# Mutating a minibinder against a Ref family nuclease

The target was a Ref family recombination enhancement nuclease from Spongiibacteraceae, possibly a single domain of it.

Target sequence: MTLVGRAPTREERLWMDRMVQVGCIVCRLYKKVYTPAEVHHLEGKVKPNAHLLTLPLCPCHHRLPGKAWVSRADGKKVFEAEFMPELDLLEITQALVEEMVLRGYLV

Starting minibinder: MDKTELAARALAIFFEEEARRKGRRYTVEFKRDKKGRVYGVYIDENGRRVVEFKSKEEMIDELLKLLRRLRQ

Predicted starting complex, target first:
């Protein structure tokens, strides 16, 4: 059986679209630059709230391992050791999105 | 990490983004001292280290002041 989550709701699609707009949270924190992001599901797609448990990561930090950087594709433990726990990154992202929405930077 | 540090990091990103939208290159770095305490360093658009904050709480207060100045 393939583990396939349900389609996102309208609210979840809005959240994930905001992830794309925010850009890679790792690039913002550690490189001080904006880089276009993909949506990373940190708890997979099966849980009821899976589409809200997402991080904005650029392709390099999300799925493309390399010698000069650490990617989530290198594994959760390696990724969190290099940066911080994914749940901490999620809280930072949530706070940032909330502020940007309130200030009119995101819709 | 604690909630205060998470809030300070989010606010620092927001400040950096607001500066970028106004054509400025201000950055905030988070560092740890020899005792493991988190502090912040504000770096101006010329790359000069301007302020070393002794705590993340102090950083939140100062970032809010910098945001108000940047918006003028």
């Amino acid at each position: 059986m393939t583990l396939v989550g349900r389609a996102p709701t309208r609210e979840e699609r809005l959240w994930m679209d905001r992830m794309v707009q925010v850009g890679c949270i790792v690039c913002r924190l550690y490189k001080k630059v904006y880089t276009p992001a993909e949506v990373h599901h940190l708890e997979g797609k099966v849980k009821p709230n899976a589409h809200l448990l997402t991080l904005p990561l650029c392709p390099c930090h999300h799925r493309l391992p390399g010698k000069a950087w650490v990617s989530r594709a290198d594994g959760k433990k390696v990724f969190e050791a290099e940066f911080m726990p994914e749940l901490d990154l999620l809280e930072i992202t949530q706070a940032l999105v909330e502020e940007m929405v309130l200030r009119g930077y995101l819709v | 990490m604690d909630k205060t540090e998470l809030a300070a990091r989010a606010l620092a990103i927001f400040f950096e983004e607001e500066a970028r939208r106004k054509g400025r290159r201000y950055t905030v770095e988070f560092k740890r001292d020899k005792k493991g305490r988190v502090y912040g360093v504000y770096i101006d658009e010329n790359g000069r280290r301007v302020v070393e904050f002794k705590s993340k709480e102090e950083m939140i207060d100062e970032l809010l002041k910098l945001l108000r100045r940047l918006r003028q």

All structures and binding effects described here were predicted by computer, not measured in a laboratory.

## The N-terminal end of helix 1

The first variant, L6->A, was a better predicted binder than the starting design. Leucine in the binder's first helix had rested against target D88, E91 and I92, and alanine kept the latter two. Binder M1 left target M84 to settle against D88 and I92, while binder L11 reached target E99. A smaller side chain may have let the helix seat more comfortably. This variant became the baseline, the best design so far.

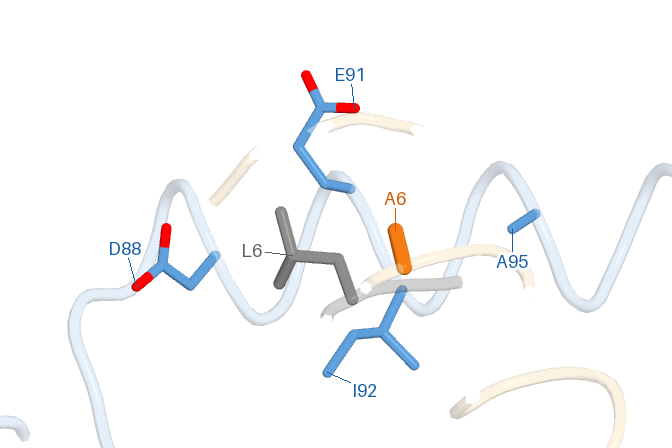
L6->A beside target D88, E91, I92 and A95, with the old side chain in gray, the new one in orange and target residues in blue. Here and below, any dashes link polar atoms that lie close in one sampled model; the discussion ignores those that don't recur across predictions.

K3->R left predicted affinity about the same, and the baseline stayed. The binder's lysine had formed a salt bridge with target E91, whereas arginine, despite its matching charge, found no lasting partner. That bridge was apparently dispensable.

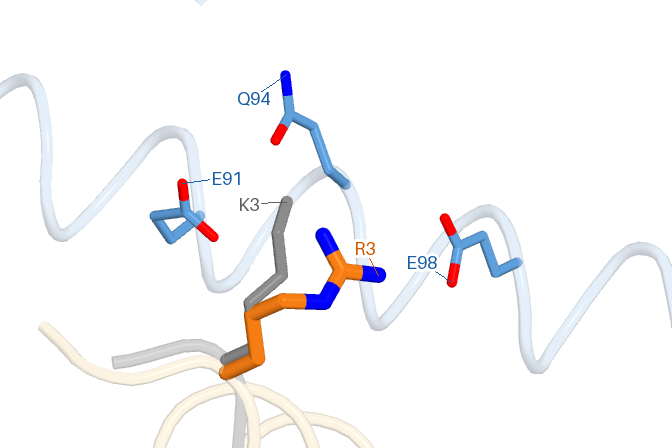
K3->R with target E91, Q94 and E98.

With M1->S/K3->R, the modelled interface deteriorated sharply, and no reliable pose emerged. Binder M1 had hydrogen-bonded to target D88 through the backbone and lain against D88 and I92. Since K3->R alone was neutral, the loss points to M1->S, at least in this pairing. Serine keeps the backbone but is probably too short and polar to cover I92.

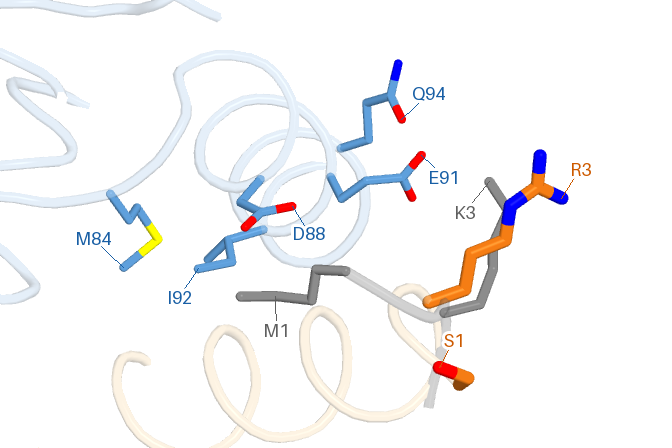
M1->S/K3->R laid onto the baseline pose, with target M84, D88, E91 and I92.

## The middle of helix 1

R9->I/I13->E/F14->A/L67->Y was a far poorer predicted binder and could not be placed with confidence. In the baseline, binder R9 had leaned on target I92, I13 on R28, L29 and L96, and F14 on R103 and Y105. Binder L67, in helix 2, had only grazed R103. Putting a charge against the target's leucines was plausibly costly, but the mutations were not tested separately.

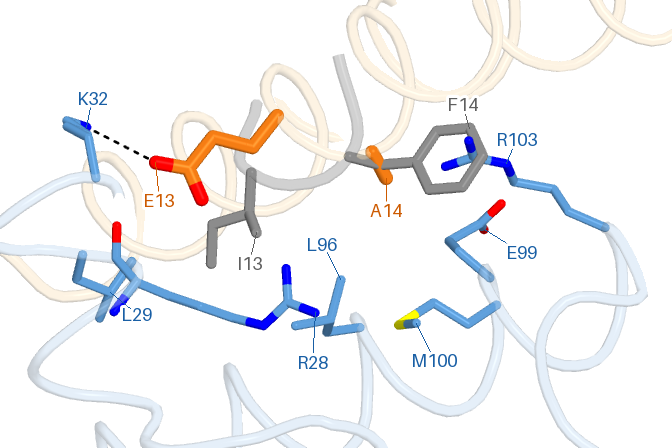
I13->E and F14->A among target R28, L29, L96, E99, M100 and R103.

Predicted affinity was much lower for A6->L/E17->Y, whose binding mode was uncertain. The pair restored bulk beside target E91 and I92 and removed binder E17's salt bridge with target R28. Leucine had been compatible with a defined pose in the starting design, so tyrosine, alone or in combination, probably added to the damage.

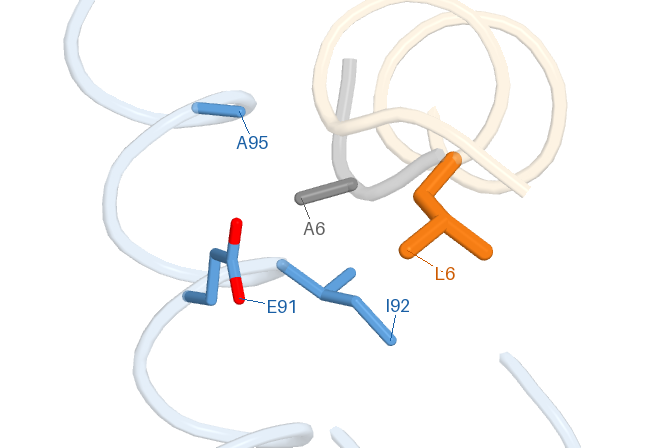
A6->L beside target E91, I92 and A95.

E16->I was expected to hurt binding severely, leaving no dependable pose. Binder E16 had both lain along target K32, a loop residue, and formed a salt bridge with it. Isoleucine offers a hydrophobic surface but cannot pair with lysine's charge. Because this mutation stood alone, it suggests that this salt bridge mattered far more than the one at binder position 3.

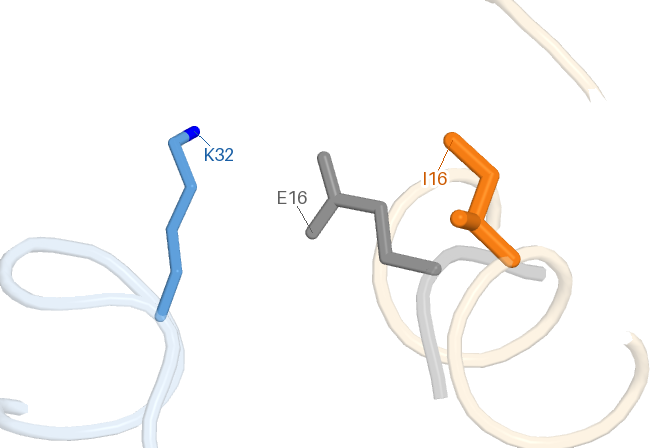
E16->I next to target K32.

For A10->Y/F14->W, the modelled interface deteriorated badly, with no convincing placement of the binder. Its A10 had sat against target A95 and L96, and its F14 against R103 and Y105. Where an alanine meets another helix directly there is usually little spare room, so crowding is a reasonable guess, although either larger ring could have been responsible.

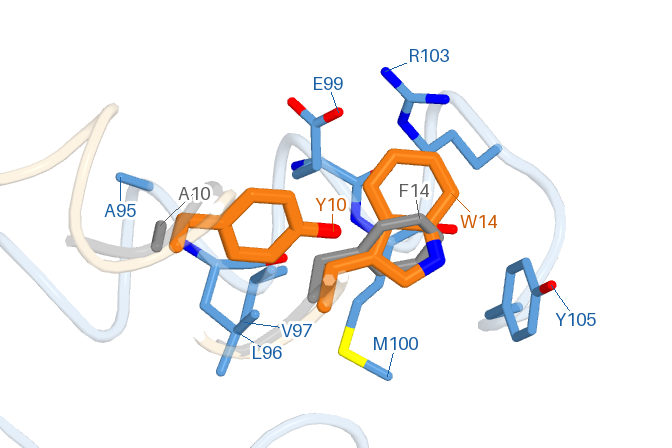
A10->Y/F14->W laid onto the baseline pose, with target A95, L96, E99, M100, R103 and Y105.

E17->M raised predicted affinity. The binder gave up its salt bridge with target R28, and methionine instead nestled against R28 and M100. Arginine has a hydrocarbon stretch beneath its charged tip, and a flexible nonpolar chain can cover that stretch while reaching a hydrophobic neighbor. Such packing appeared to be worth more than an exposed charge pair, and the mutation joined the baseline.

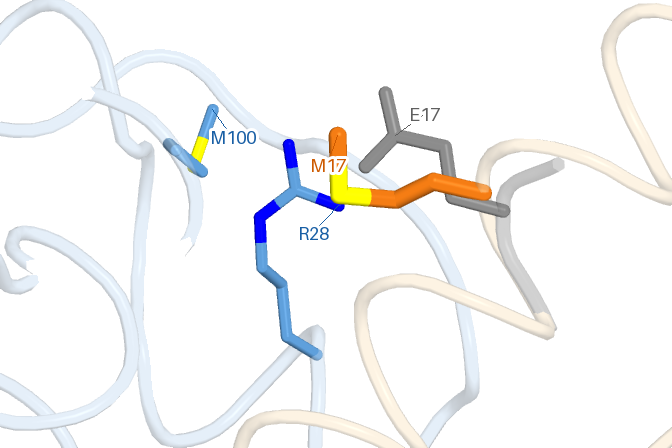
E17->M with target R28 and M100.

## The flanks of the interface and helix 2

The modelled interface improved with A7->K/M59->A, and both mutations were carried forward. Binder position 7 only brushed target A95 before and after, and position 59, in helix 2, had no stable contact with the target in either form. Lysine might complement the nearby target E99, but no salt bridge appeared, and the contacts did not explain the gain.

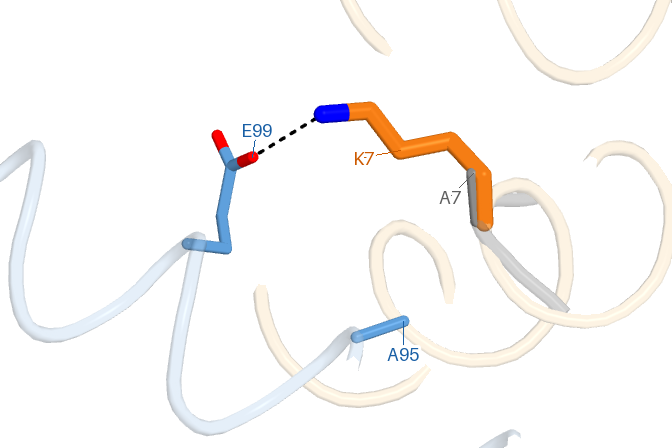
A7->K near target A95 and E99.

L11->Y gave a poorer predicted binder and was dropped. Both leucine and tyrosine at this binder position lay against target E99. The larger ring found no new partner and may have fitted less well, though the contacts did not reveal why.

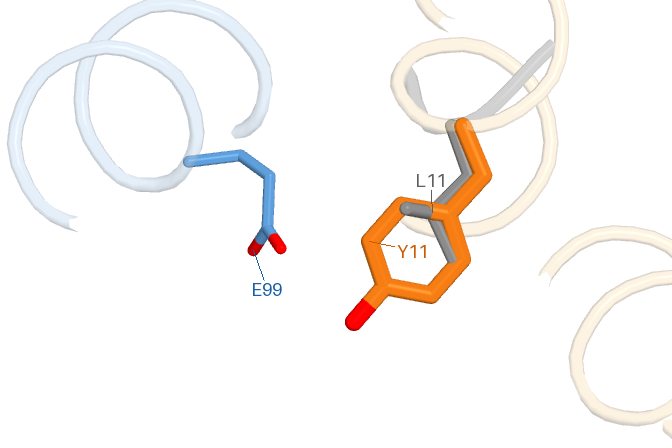
L11->Y against target E99.

R68->D made no appreciable difference to predicted binding, so the baseline stood. Neither side chain at this position in the binder's helix 2 engaged the target consistently, which probably explains why even a charge reversal was tolerated.

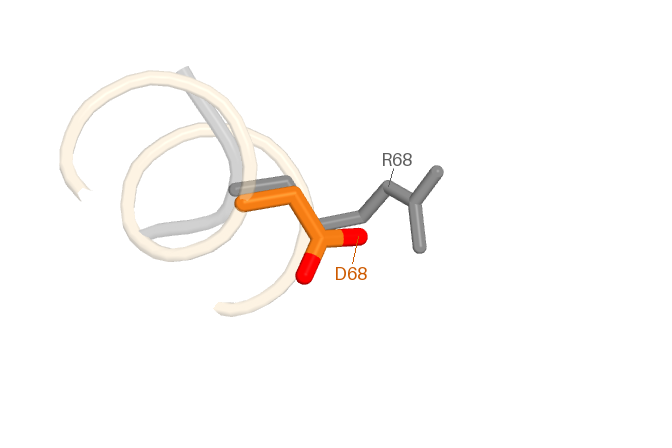
R68->D, with no target residue close enough to be drawn.

## Around target R28 and K32

Predicted affinity fell with M17->Q/E29->V. Glutamine replaced methionine's packing against target R28 and M100 with a hydrogen bond to R28. In the binder's first strand, E29 had formed a salt bridge with target K32 in this baseline, and valine made no persistent contact. Binder R20 and T27 also lost their hold on K32, and E18 its packing against target Y105. The result agreed with a nonpolar preference at position 17, but the weakened grip on K32 could equally account for it.

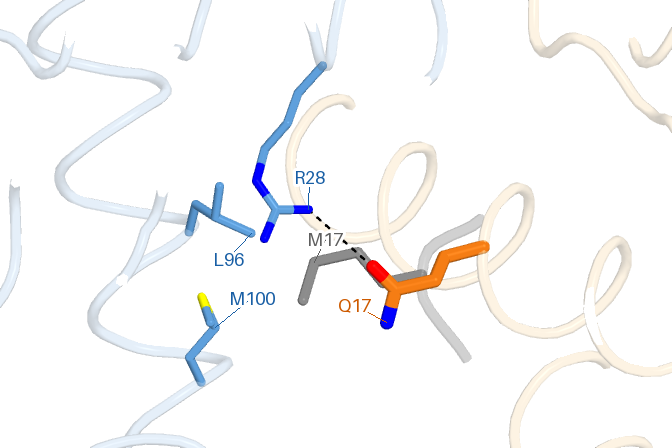
M17->Q with target R28, L96 and M100.

K7->E/E29->S was a much poorer predicted binder, and its pose shifted. Binder position 7, previously just skimming target A95, now lay against R28 and L96 and formed a salt bridge with R28. Serine at binder position 29 lost the bridge to target K32, while binder M1 parted from D88 and K3 from E91. Either mutation could have driven the move, and the new charge pair evidently did not make up for what was lost.

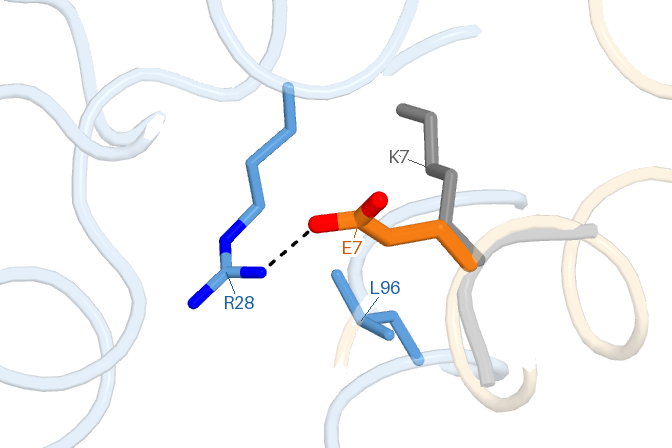
K7->E with target R28 and L96, the old binder laid onto the new pose.

## Helix 1 and the target's C-terminal end

T4->V/F14->V/V51->R/S55->T was expected to help binding and became the baseline. Only binder position 14 touched the target consistently: phenylalanine had by now spread across E99, M100, R103 and Y105, whereas valine met just Y105. Binder E18 lost its packing on Y105, and R20 its hydrogen bond to the backbone of target K32. In exchange, helix 2 engaged target R103, with binder L67 resting on it and R71 hydrogen-bonding to its backbone. Valine may have made room for this, though the gain belonged to the whole set.

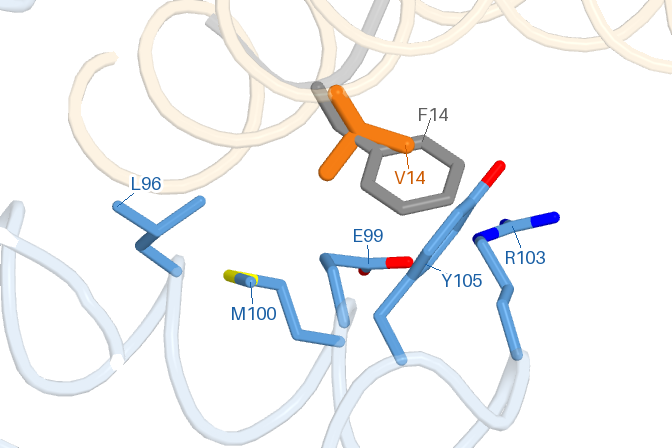
F14->V with target L96, E99, M100, R103 and Y105.

With A6->S, predicted affinity was essentially unchanged, and alanine was retained. Serine touched target E91 and I92 just as alanine had, suggesting that small size mattered more here than polarity. Elsewhere, binder E18 regained its packing on target Y105, while L67 and R71 lost their contacts with R103.

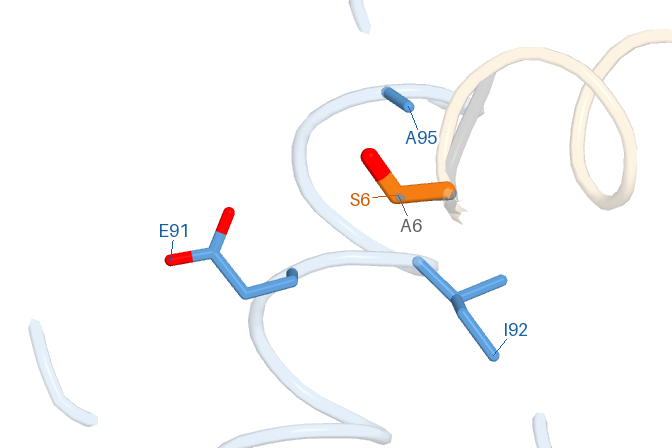
A6->S beside target E91, I92 and A95.

The modelled interface deteriorated greatly with I13->D/E16->A/E18->Q/L64->V, and no trustworthy pose remained. These mutations put a charge where binder I13 had met target R28, L29 and L96, and removed E16's salt bridge with K32. They also altered binder E18, which had hydrogen-bonded to target Y105, and L64, at the fringe of R103. The first two echoed earlier losses, but their shares could not be separated.

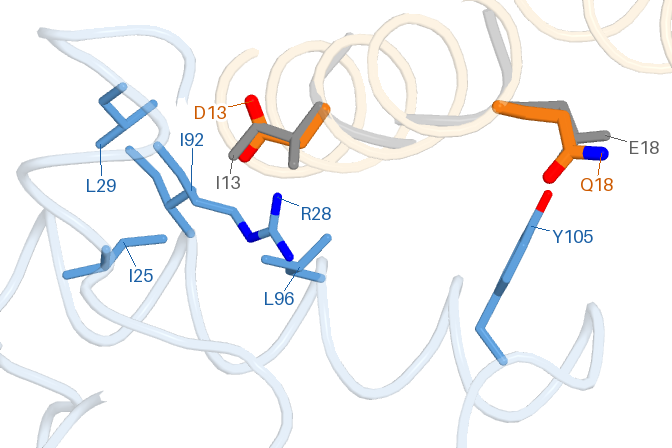
I13->D and E18->Q laid onto the baseline pose, with target I25, R28, L29, L96 and Y105.

K7->P/I13->D likewise made a far poorer predicted binder with no well-defined placement. Binder K7 had made only glancing contact with target A95 and E99, but proline lacks a backbone NH and can disrupt a helix. Aspartate again took the place of isoleucine against target R28, L29 and L96, where shielding a charge from water would be costly. Either could have sufficed.

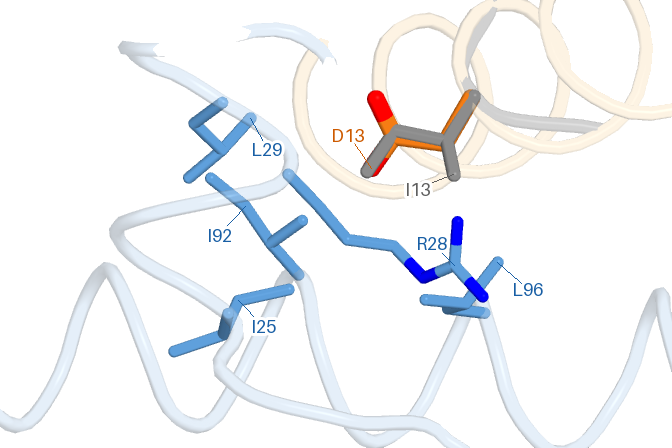
I13->D laid onto the baseline pose, with target I25, R28, L29, I92 and L96.

V14->Y lowered predicted affinity. Where valine had touched only target Y105, tyrosine covered E99, M100, R103 and Y105, and binder R21 gained a hydrogen bond to Y105. However, binder L67 and R71 lost their contacts with R103. Losing those had been harmless with A6->S, so the ring's own fit may also have been unfavorable. Broader contact at this position did not mean better predicted binding, and valine stayed.

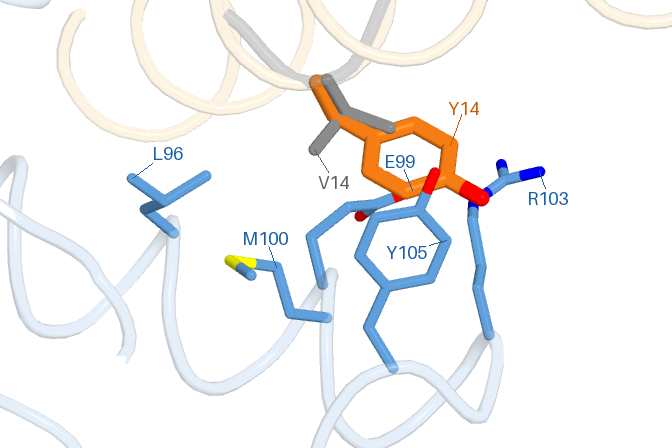
V14->Y with target L96, E99, M100, R103 and Y105.

## What the target wants from a binder

The best design carried T4->V/L6->A/A7->K/F14->V/E17->M/V51->R/S55->T/M59->A. It was a far better predicted binder than the start, with a confidently modelled interface.

Final sequence: MDKVEAKARALAIVFEMEARRKGRRYTVEFKRDKKGRVYGVYIDENGRRVREFKTKEEAIDELLKLLRRLRQ

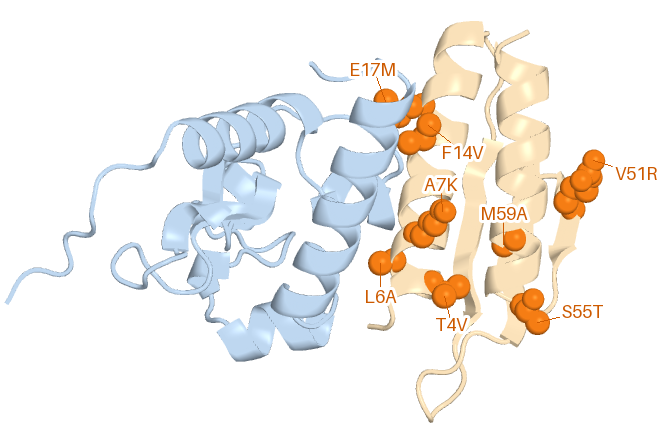
The final complex, with the target in pale blue, the binder in pale orange and side chains that differ from the start as orange spheres.

The predictions favor a binder helix that lays compact side chains along target I92, A95 and L96. That means alanine or serine at binder position 6, and probably alanine at 10. Longer nonpolar residues suit the surrounding sites: binder M1 over target I92, L11 against E99, I13 against L29 and L96, and M17 between R28 and M100. At binder position 14, valine is preferred to tyrosine, with helix 2 meeting target R103 and Y105 alongside it.

Among polar contacts, the predictions most clearly favor binder E16 paired with target K32, a residue also held by binder T27 and the backbone at V28. Binder E18 supplies a hydrogen bond to target Y105. Salt bridges to target E91 and R28 appear expendable.

The predictions argue against tyrosine at binder positions 11 and 14 and against isoleucine in place of E16. On the less direct evidence of combined mutations, they also discourage an acid at 13, serine at 1, large rings at 10 or 17, proline within helix 1 and the loss of binder E29.